Nanobody design against a Paraburkholderia sprentiae BON domain-containing protein

Target sequence (possibly a single domain of the protein): MSGGAGAAADVEQRAQILPTEPSTRAHKHLAANKADRKLDSSVNKALARADGLDAQNIHVQAKNGEVTLHGSVPEQSQINRATDVASGVKGVTSVKNALKSEPAGN

Starting nanobody (VHH) sequence: QVQLQESGGGLVQAGGSLRLSCAASGSTFSDYVFDWDRQAPGKQRELVATIYTLGTTNYADSVKGRFTISRDNAKNTVYLQMNSLKPEDTAVYYCNANPRASGGTTEDYWGQGTQVTVSS

Computed backbone of the complex, before any changes:
């Protein structure tokens, strides 16, 4: 067999077929996404139930334990309450607060 | 490690009041979120009230307006003031301490529970 270069190409094709076990990576990615969705749900539920907090315009993004709060609340004091609640949900490791206060009309 | 001791349960007539206490020891009290949960015979345990580390509160709809959760960081104690008690409030009440999560691996700490019985 005089195809030494062809053997090297075949190895690369086999490596391409067996690349880093993508099913394993996809499986870990799906588990992380499932955990993120559960955390997102838990944080939204906690915010919706919290006393003195109008969560209607709060948007939650959860990723790997980091929670970001976007949107608005009617009073400045509610920004701190939202952070207090979100940081207290099991599984949250950090909270990024991007909320603004938008008071109700006069 | 946190140890929790509930007290203040007992028998009370409908319309009456009780104040439950949950004394915490062995750790930094102010870093914990505290819950009161309850379990009636034959039912699953349900969340009654939560107090977050900065004092924000949450209540189950069935107790809102009647129960008040509070914390006293100087005494390392959480309270549940229960007013306008109904027979449906009869249950074992549990205090729960949840240390603020670092990746969701921290387990909750539970007290032994205190019985509240509301007679009609």
């Amino acid at each position: 067999m005089s195809g030494g270069a062809g053997a090297a190409a075949d190895v690369e094709q086999r490596a391409q077929i067996l690349p880093t076990e993508p099913s394993t990576r996809a499986h870990k990615h799906l588990a992380a996404n499932k955990a993120d969705r559960k955390l997102d749900s838990s944080v939204n539920k906690a915010l919706a139930r919290a006393d003195g907090l109008d969560a209607q315009n709060i948007h939650v993004q959860a990723k790997n334990g980091e929670v970001t709060l976007h949107g608005s609340v009617p009073e400045q004091s509610q920004i701190n309450r939202a952070t207090d609640v979100a940081s207290g949900v099991k599984g949250v490791t950090s909270v990024k607060n991007a909320l603004k206060s938008e008071p109700a009309g006069n | 490690q946190v140890q929790l001791q509930e007290s203040g349960g007992g028998l009370v007539q409908a319309g009456g009041s009780l104040r439950l206490s949950c004394a915490a020891s062995g750790s930094t009290f102010s870093d914990y979120v505290f819950d009161w949960d309850r379990q009636a015979p034959g039912k699953q345990r349900e969340l009654v009230a939560t107090i977050y580390t900065l004092g924000t509160t949450n209540y189950a709809d069935s107790v809102k307006g009647r129960f008040t959760i509070s914390r006293d960081n100087a005494k390392n104690t959480v309270y549940l003031q229960m007013n306008s008690l109904k027979p449906e409030d009869t249950a074992v009440y549990y205090c729960n301490a949840n240390p603020r999560a670092s990746g969701g691996t921290t387990e909750d700490y539970w007290g032994q529970g205190t019985q509240v019985t509301v007679s009609s």

Residues are numbered sequentially along each chain, not by an antibody scheme. The site spanned two helical stretches of the target, one carrying R49 and the other R81, D84, V85 and G88, plus the loop residues A50, D51, K90 and V92. In the starting design, the nanobody's CDR2 lay across the helices and hydrogen-bonded to target D84 and D51, while CDR3 reached target K90 and V92. All structures and binding effects here were computed, and would need experiments to confirm them.

Each round tested one nanobody mutation on the best design so far.

Round 1. T106F replaced a CDR3 threonine that had no consistent contact with the target. In this model, the mutation appeared to leave the nanobody much worse at binding. The variant could not be placed reliably on the target. The contacts did not explain this, though a large hydrophobic ring might have changed how CDR3 folded.

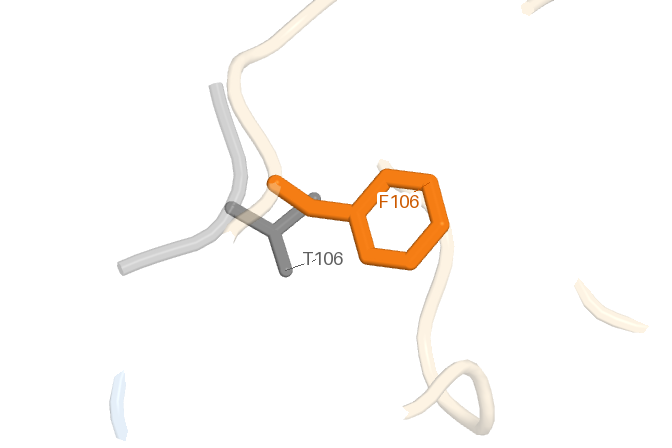
Close-up of T106F overlaid on the earlier pose, with the old side chain gray, the new one orange, and no target residue (blue in the close-ups) near enough to be drawn. Dashes in these pictures mark polar contacts in a single prediction; the description keeps to bonds found in a majority of the models.

Round 2. T56R changed a CDR2 threonine that rested against target A50, R81 and V85. After the mutation, the predicted affinity was far lower. No dependable binding arrangement emerged. A long, positively charged side chain probably fitted poorly in a spot suited to threonine, particularly beside the target's own R81.

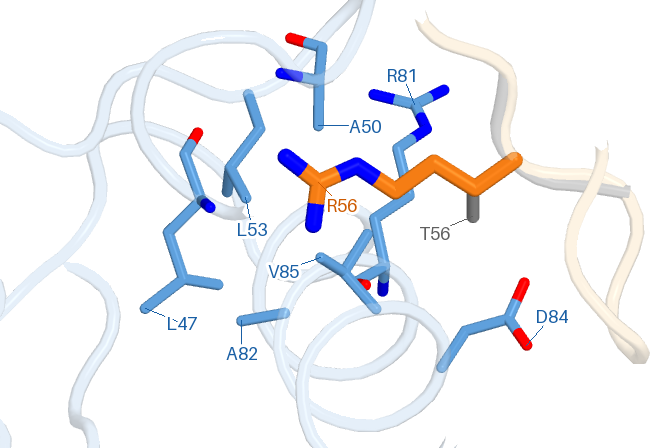
T56R overlaid on the earlier pose, with target residues including A50, R81, D84 and V85.

Round 3. R100Q removed the charge from a CDR3 arginine that only grazed target S87 and G88. The variant was predicted to underperform the best design so far by a wide margin. Its position on the target became uncertain. Such light contacts could not account for the loss, so the arginine may have mattered through its charge or the shape of the loop.

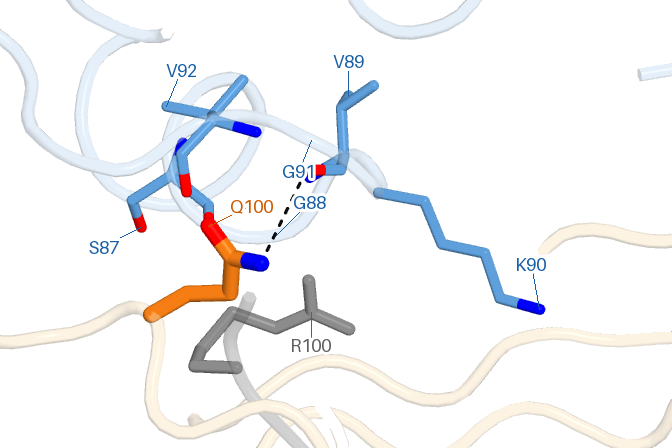
R100Q beside the target stretch from S87 to V92.

Round 4. N98Y put an aromatic ring in place of a CDR3 asparagine that just brushed target K90. In this model, the nanobody appeared better at binding, and the mutation was carried forward. Y98 lay against target G88 and K90 and hydrogen-bonded to the G88 backbone. Elsewhere, nanobody N96 gained a hydrogen bond to target K90, N58 one to the target A46 backbone, and D61 a salt bridge to target R49. Tyrosine probably suited this patch because glycine leaves the backbone accessible and the hydrocarbon stem of lysine offers a ring somewhere to rest.

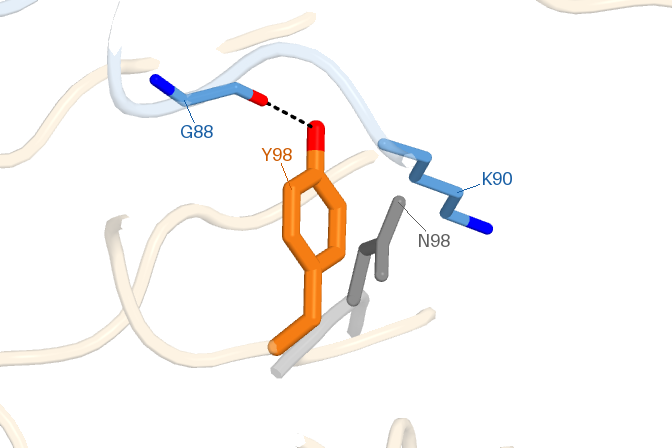
N98Y with target G88 and K90.

Round 5. Y52W enlarged a CDR2 aromatic residue that sat on target V85 and G88. After the mutation, the computed affinity was lower. W52 contacted target D84 and V85 and hydrogen-bonded to the V85 backbone, but no longer covered G88. Nanobody N58, K64 and G103 lost their links to target A46, D51 and T93, respectively. The larger ring seemed to seat the nanobody differently, costing more than its new bond returned.

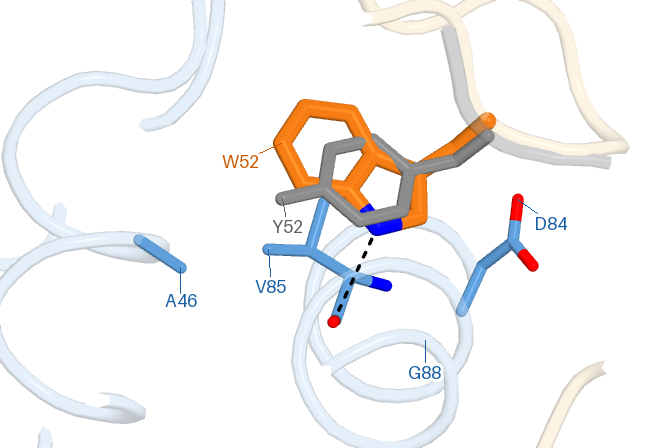
Y52W with target A46, D84, V85 and G88.

Round 6. S102T added a methyl group to a CDR3 serine in marginal contact with target T93. The variant was predicted to roughly match the best design so far, and was not kept. T102 made the same faint contact, suggesting that this small polar substitution was tolerated but found nothing new to hold.

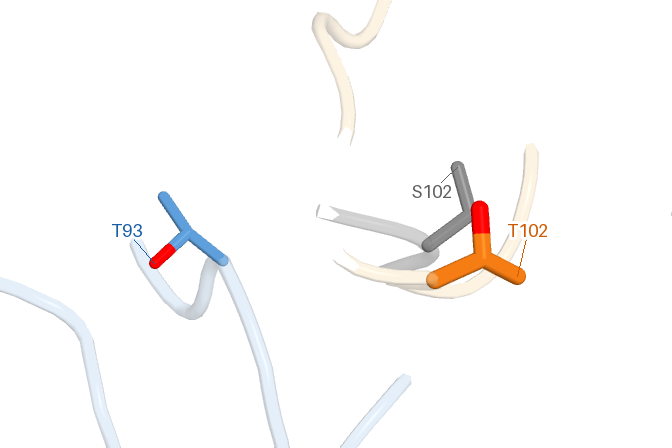
S102T with target T93.

Round 7. G103H replaced a CDR3 glycine whose backbone hydrogen-bonded to that of target T93. In this model, the nanobody appeared no better or worse at binding, so glycine stayed. H103 had no lasting target contact. Nanobody V33 came to rest on target G88, while N58 and D61 lost their links to target A46 and R49. The lost contacts were apparently dispensable or offset.

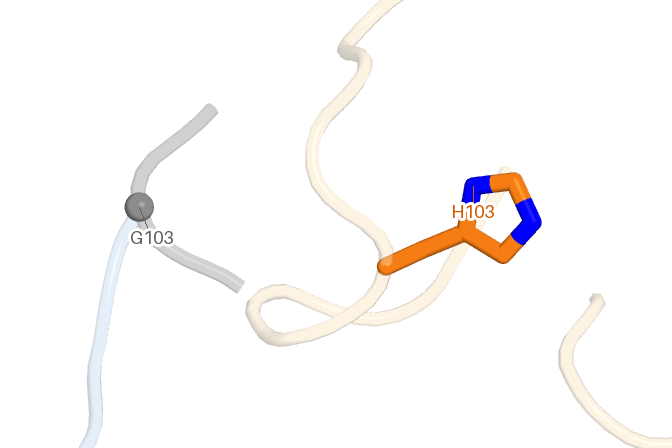
G103H with the old nanobody overlaid on the new pose and no target residue near enough to be drawn.

Round 8. Y52T swapped the CDR2 ring lying on target V85 and G88 for a short side chain. After the mutation, the predicted affinity was much lower. The variant had no well-defined placement. Together with Y52W, this suggested a size preference: threonine was too short to cover the helix surface, and tryptophan too broad to sit as tyrosine did.

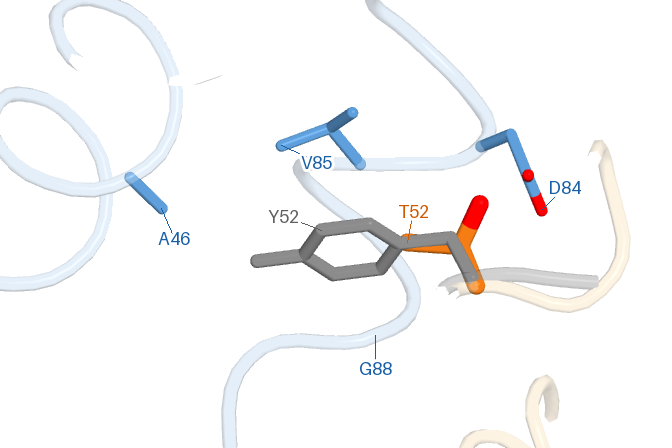
Y52T overlaid on the earlier pose, with target A46, D84, V85 and G88.

Round 9. N58G removed a CDR2 side chain that leaned on target R49 and hydrogen-bonded to the target A46 backbone. The variant was predicted to outbind the best design so far and took its place, now carrying N98Y+N58G. G58 only skimmed target R49, A50 and D51, and a few contacts went, including the salt bridge from nanobody D61 to target R49. However, the backbones of nanobody G55 and T56 and the T56 side chain all gained hydrogen bonds to target D84. Removing bulk, or adding flexibility, probably let CDR2 settle more closely around that aspartate.

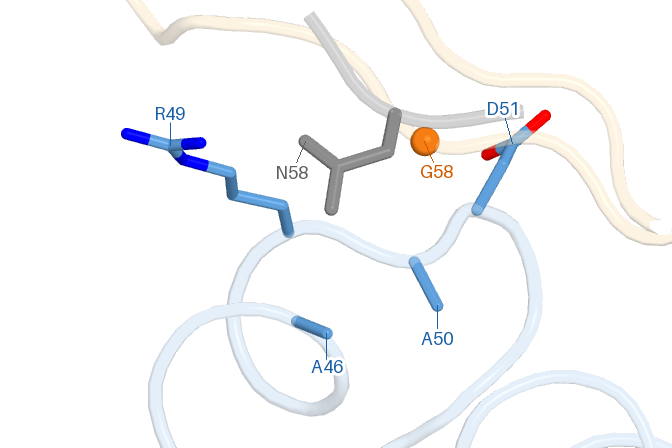
N58G with target A46, R49, A50 and D51.

Round 10. N96E introduced a negative charge at a CDR3 asparagine that hydrogen-bonded to target K90. In this model, the mutation appeared to leave the nanobody far worse at binding. E96 did form a salt bridge with K90, but the nanobody shifted on the target. The longer side chain may have reached the lysine only at the expense of the overall fit, and nanobody D108 had already been supplying a countercharge.

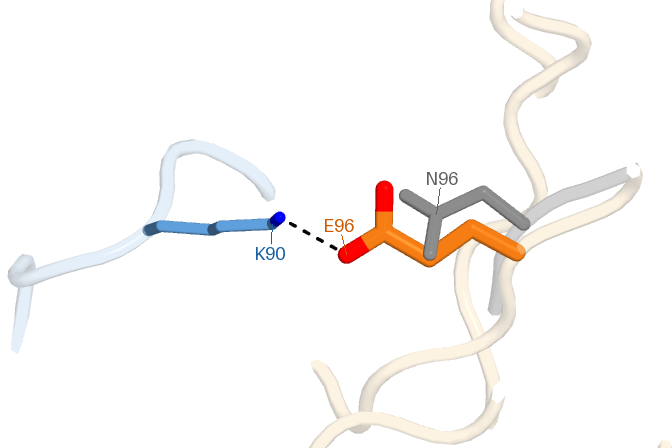
N96E with target K90.

Round 11. T56D changed the CDR2 threonine that now nestled against target R81, D84 and V85, hydrogen-bonding to D84 through both backbone and side chain. After the mutation, the computed affinity was far lower. D56 formed a salt bridge with target R81 but left D84, and the nanobody moved. Nanobody R100 paired with D84, while G55, Y59 and S102 lost their backbone bonds to the target. Aspartate could not replace threonine's hydroxyl as a hydrogen-bond donor, and probably repelled D84 as well.

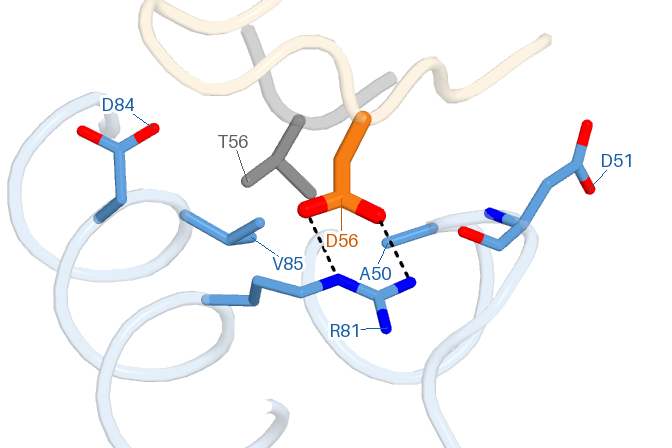
T56D with target A50, D51, R81, D84 and V85.

Round 12. Y98F removed the hydroxyl from the CDR3 tyrosine that lay on target K90 and hydrogen-bonded to the target G88 backbone. The variant was predicted to underperform the best design so far. F98 contacted G88 and K90 without the hydrogen bond. Nanobody R100 and A101 gained contacts around target S87, but G55 and Y59 lost backbone bonds to target D84 and R49. The hydroxyl therefore seemed to contribute, perhaps by holding the whole nanobody in register.

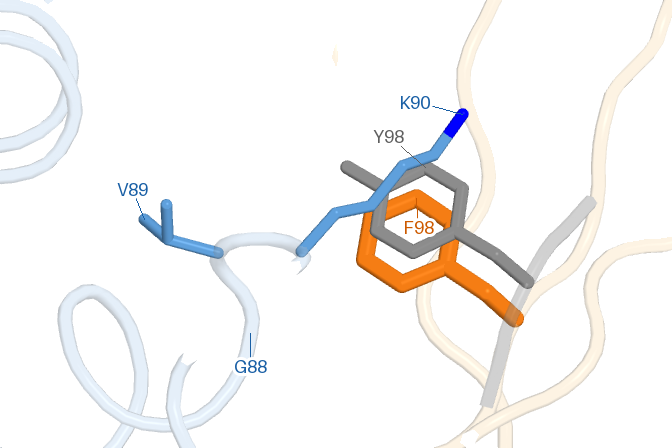
Y98F with target G88, V89 and K90.

Round 13. T56I put a branched hydrophobic residue in place of the CDR2 threonine bonded to target D84. In this model, the nanobody appeared much worse at binding. I56 still touched target R81, D84 and V85 but made no hydrogen bond. The backbones of nanobody T53 and G55 also released D84, although R100 gained a salt bridge to it. Surface contact alone apparently could not substitute for the hydroxyl and the bonding around it.

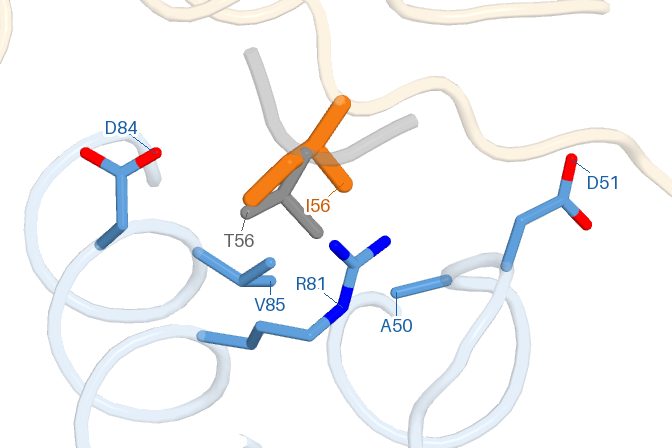
T56I with target A50, D51, R81, D84 and V85.

Round 14. S102I replaced the CDR3 serine whose backbone by now hydrogen-bonded to that of target V92. After the mutation, the predicted affinity was much lower. I102 lost that bond and only grazed target T93, while nanobody G55 and Y59 lost their backbone bonds to the target. Threonine had been tolerated here before N58G, so isoleucine's greater bulk or lack of polarity may have been what disturbed the loop.

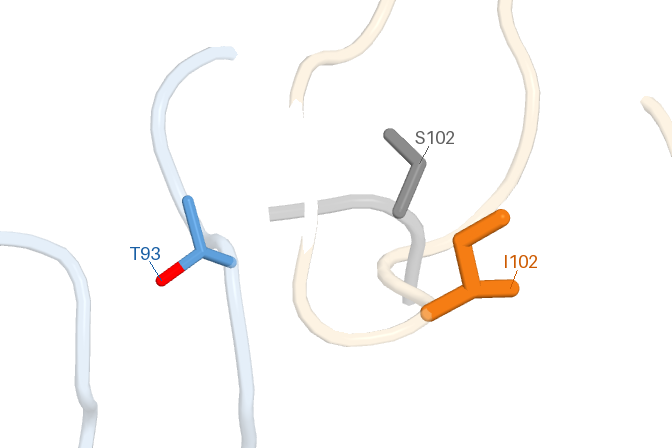
S102I with target T93, the old nanobody overlaid on the new pose.

Round 15. T56Q offered a longer polar side chain in place of the CDR2 threonine that gripped target D84. The variant was predicted to fall far short of the best design so far. Q56 touched target A50, R81 and V85 and hydrogen-bonded to the D51 backbone instead of D84. In CDR3, R100 gained a bond to target S87, but S102 and G103 lost theirs to target V92. Polarity alone seemed insufficient, with the donor needing to sit close to the backbone.

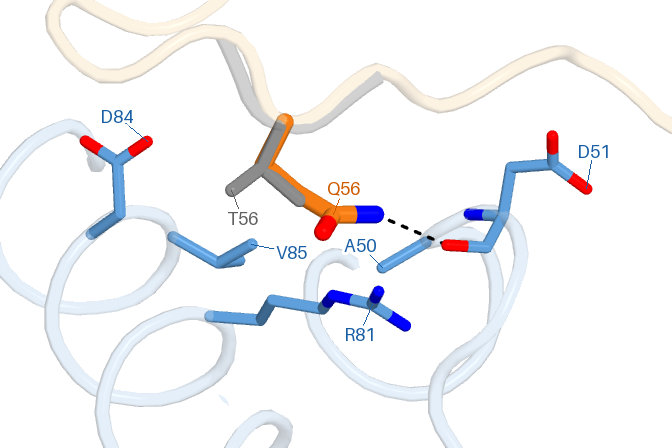
T56Q with target A50, D51, R81, D84 and V85.

Round 16. T56Y exchanged the same CDR2 threonine, set among target R81, D84 and V85, for a ring with a distant hydroxyl. In this model, the mutation appeared to leave the nanobody far worse at binding. Y56 lay against R81 and D84 without hydrogen bonding. As with isoleucine, nanobody T53 and G55 released D84 and R100 paired with it. The ring probably crowded the loop and held its hydroxyl too far out.

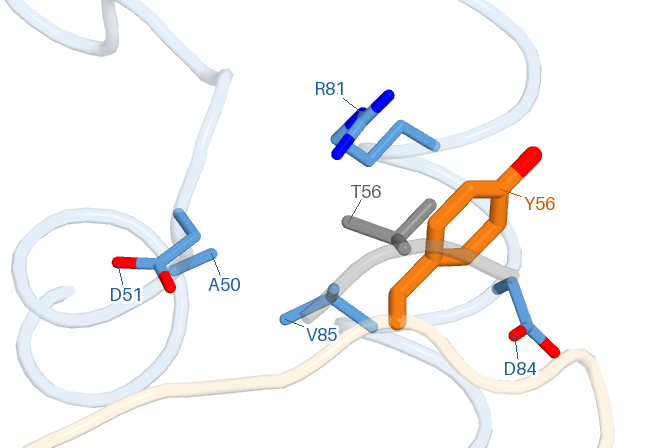
T56Y with target A50, D51, R81, D84 and V85.

Round 17. L54T shortened a CDR2 leucine that lay against target D84 and hydrogen-bonded to it through the backbone. After the mutation, the computed affinity was far lower. No trustworthy placement was found. Leucine may have sheltered the bonds to D84 from water, or favored a turn that threonine, branched next to the backbone, adopted less easily.

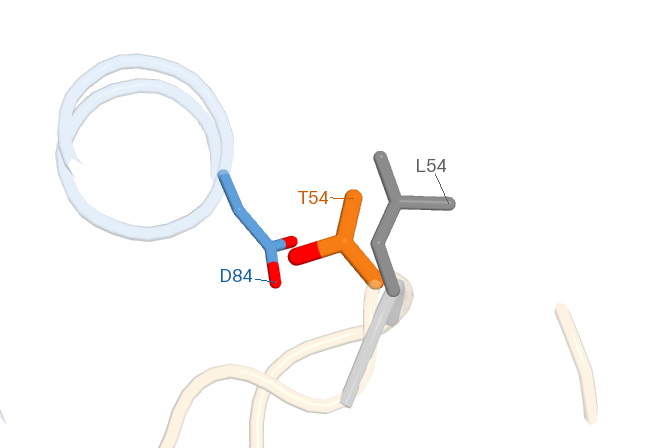
L54T overlaid on the earlier pose, with target D84.

Round 18. A101H enlarged a CDR3 alanine that shared a backbone hydrogen bond with target S87. The variant was predicted to bind about as well as the best design so far, and was not adopted. H101 preserved that bond, touched target S87 and T93, and hydrogen-bonded to the T93 backbone. There was evidently room, but the added contacts may have been too exposed to help.

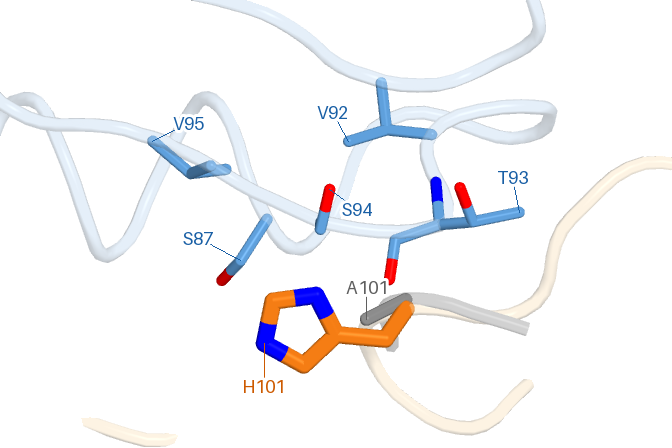
A101H with target residues including S87, V92 and T93.

Round 19. A101Q placed a flexible amide at the same CDR3 alanine, whose backbone bonded to target S87. In this model, the nanobody appeared no better or worse at binding, and alanine was retained. Q101 made the same contacts as histidine, and nanobody R100 gained a hydrogen bond to S87. The backbone bond, common to all these residues, probably mattered more than the side chain.

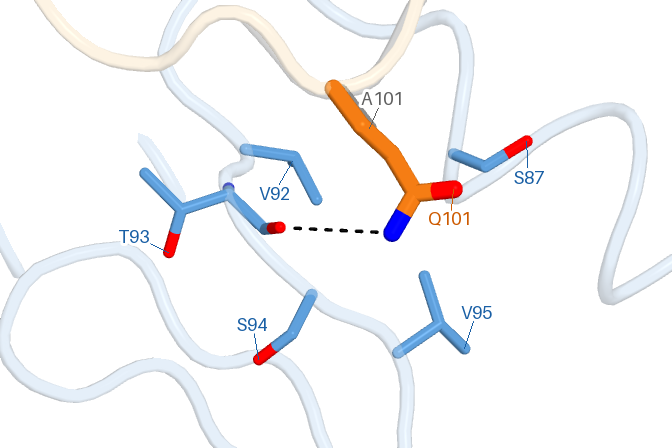
A101Q with target residues including S87, V92 and T93.

The best design overall was N98Y+N58G. It had a confidently modelled interface and was predicted to bind far better than the starting nanobody.

Final sequence: QVQLQESGGGLVQAGGSLRLSCAASGSTFSDYVFDWDRQAPGKQRELVATIYTLGTTGYADSVKGRFTISRDNAKNTVYLQMNSLKPEDTAVYYCNAYPRASGGTTEDYWGQGTQVTVSS

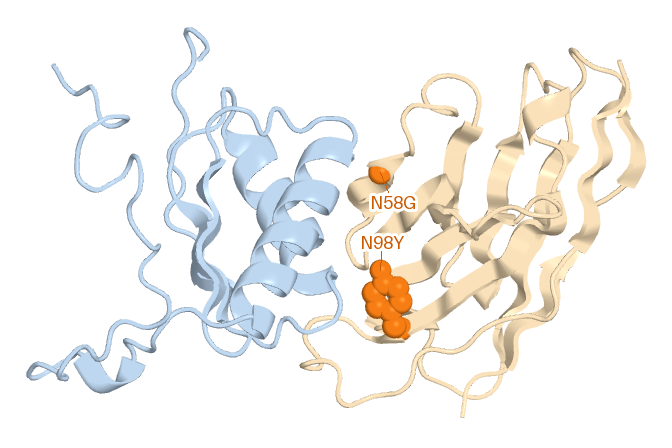
The whole final complex, with the target pale blue, the nanobody pale orange, and the side chains that differ from the start as orange spheres.

The predictions favored a close CDR2 fit around target D84, which took hydrogen bonds from the backbone of nanobody residues 53 to 56 and from the T56 side chain. Position 56 needed threonine's compact shape and hydroxyl, as every replacement tried was predicted to bind far worse. Leucine was preferred at 54, a tyrosine-sized ring at 52 to cover target V85 and G88, and glycine at 58, between the backbone bonds from T57 and Y59 to target D51 and R49.

In CDR3, the predictions favored tyrosine at 98, with its ring on target K90 and its hydroxyl bonded to the G88 backbone. Neutral N96 and acidic D108 also held K90, while residues 101 to 103 bound target S87 and V92 through their backbones. Position 101 accepted larger polar residues without benefit, 102 suited a small polar one, and R100 and T106 were best left alone despite making little or no contact. The changes to avoid were those that unsettled this backbone fit, including hydrophobic bulk at 56 or 102 and acidic residues at 56 or 96, whose new salt bridges came with a shifted nanobody and much weaker predicted binding.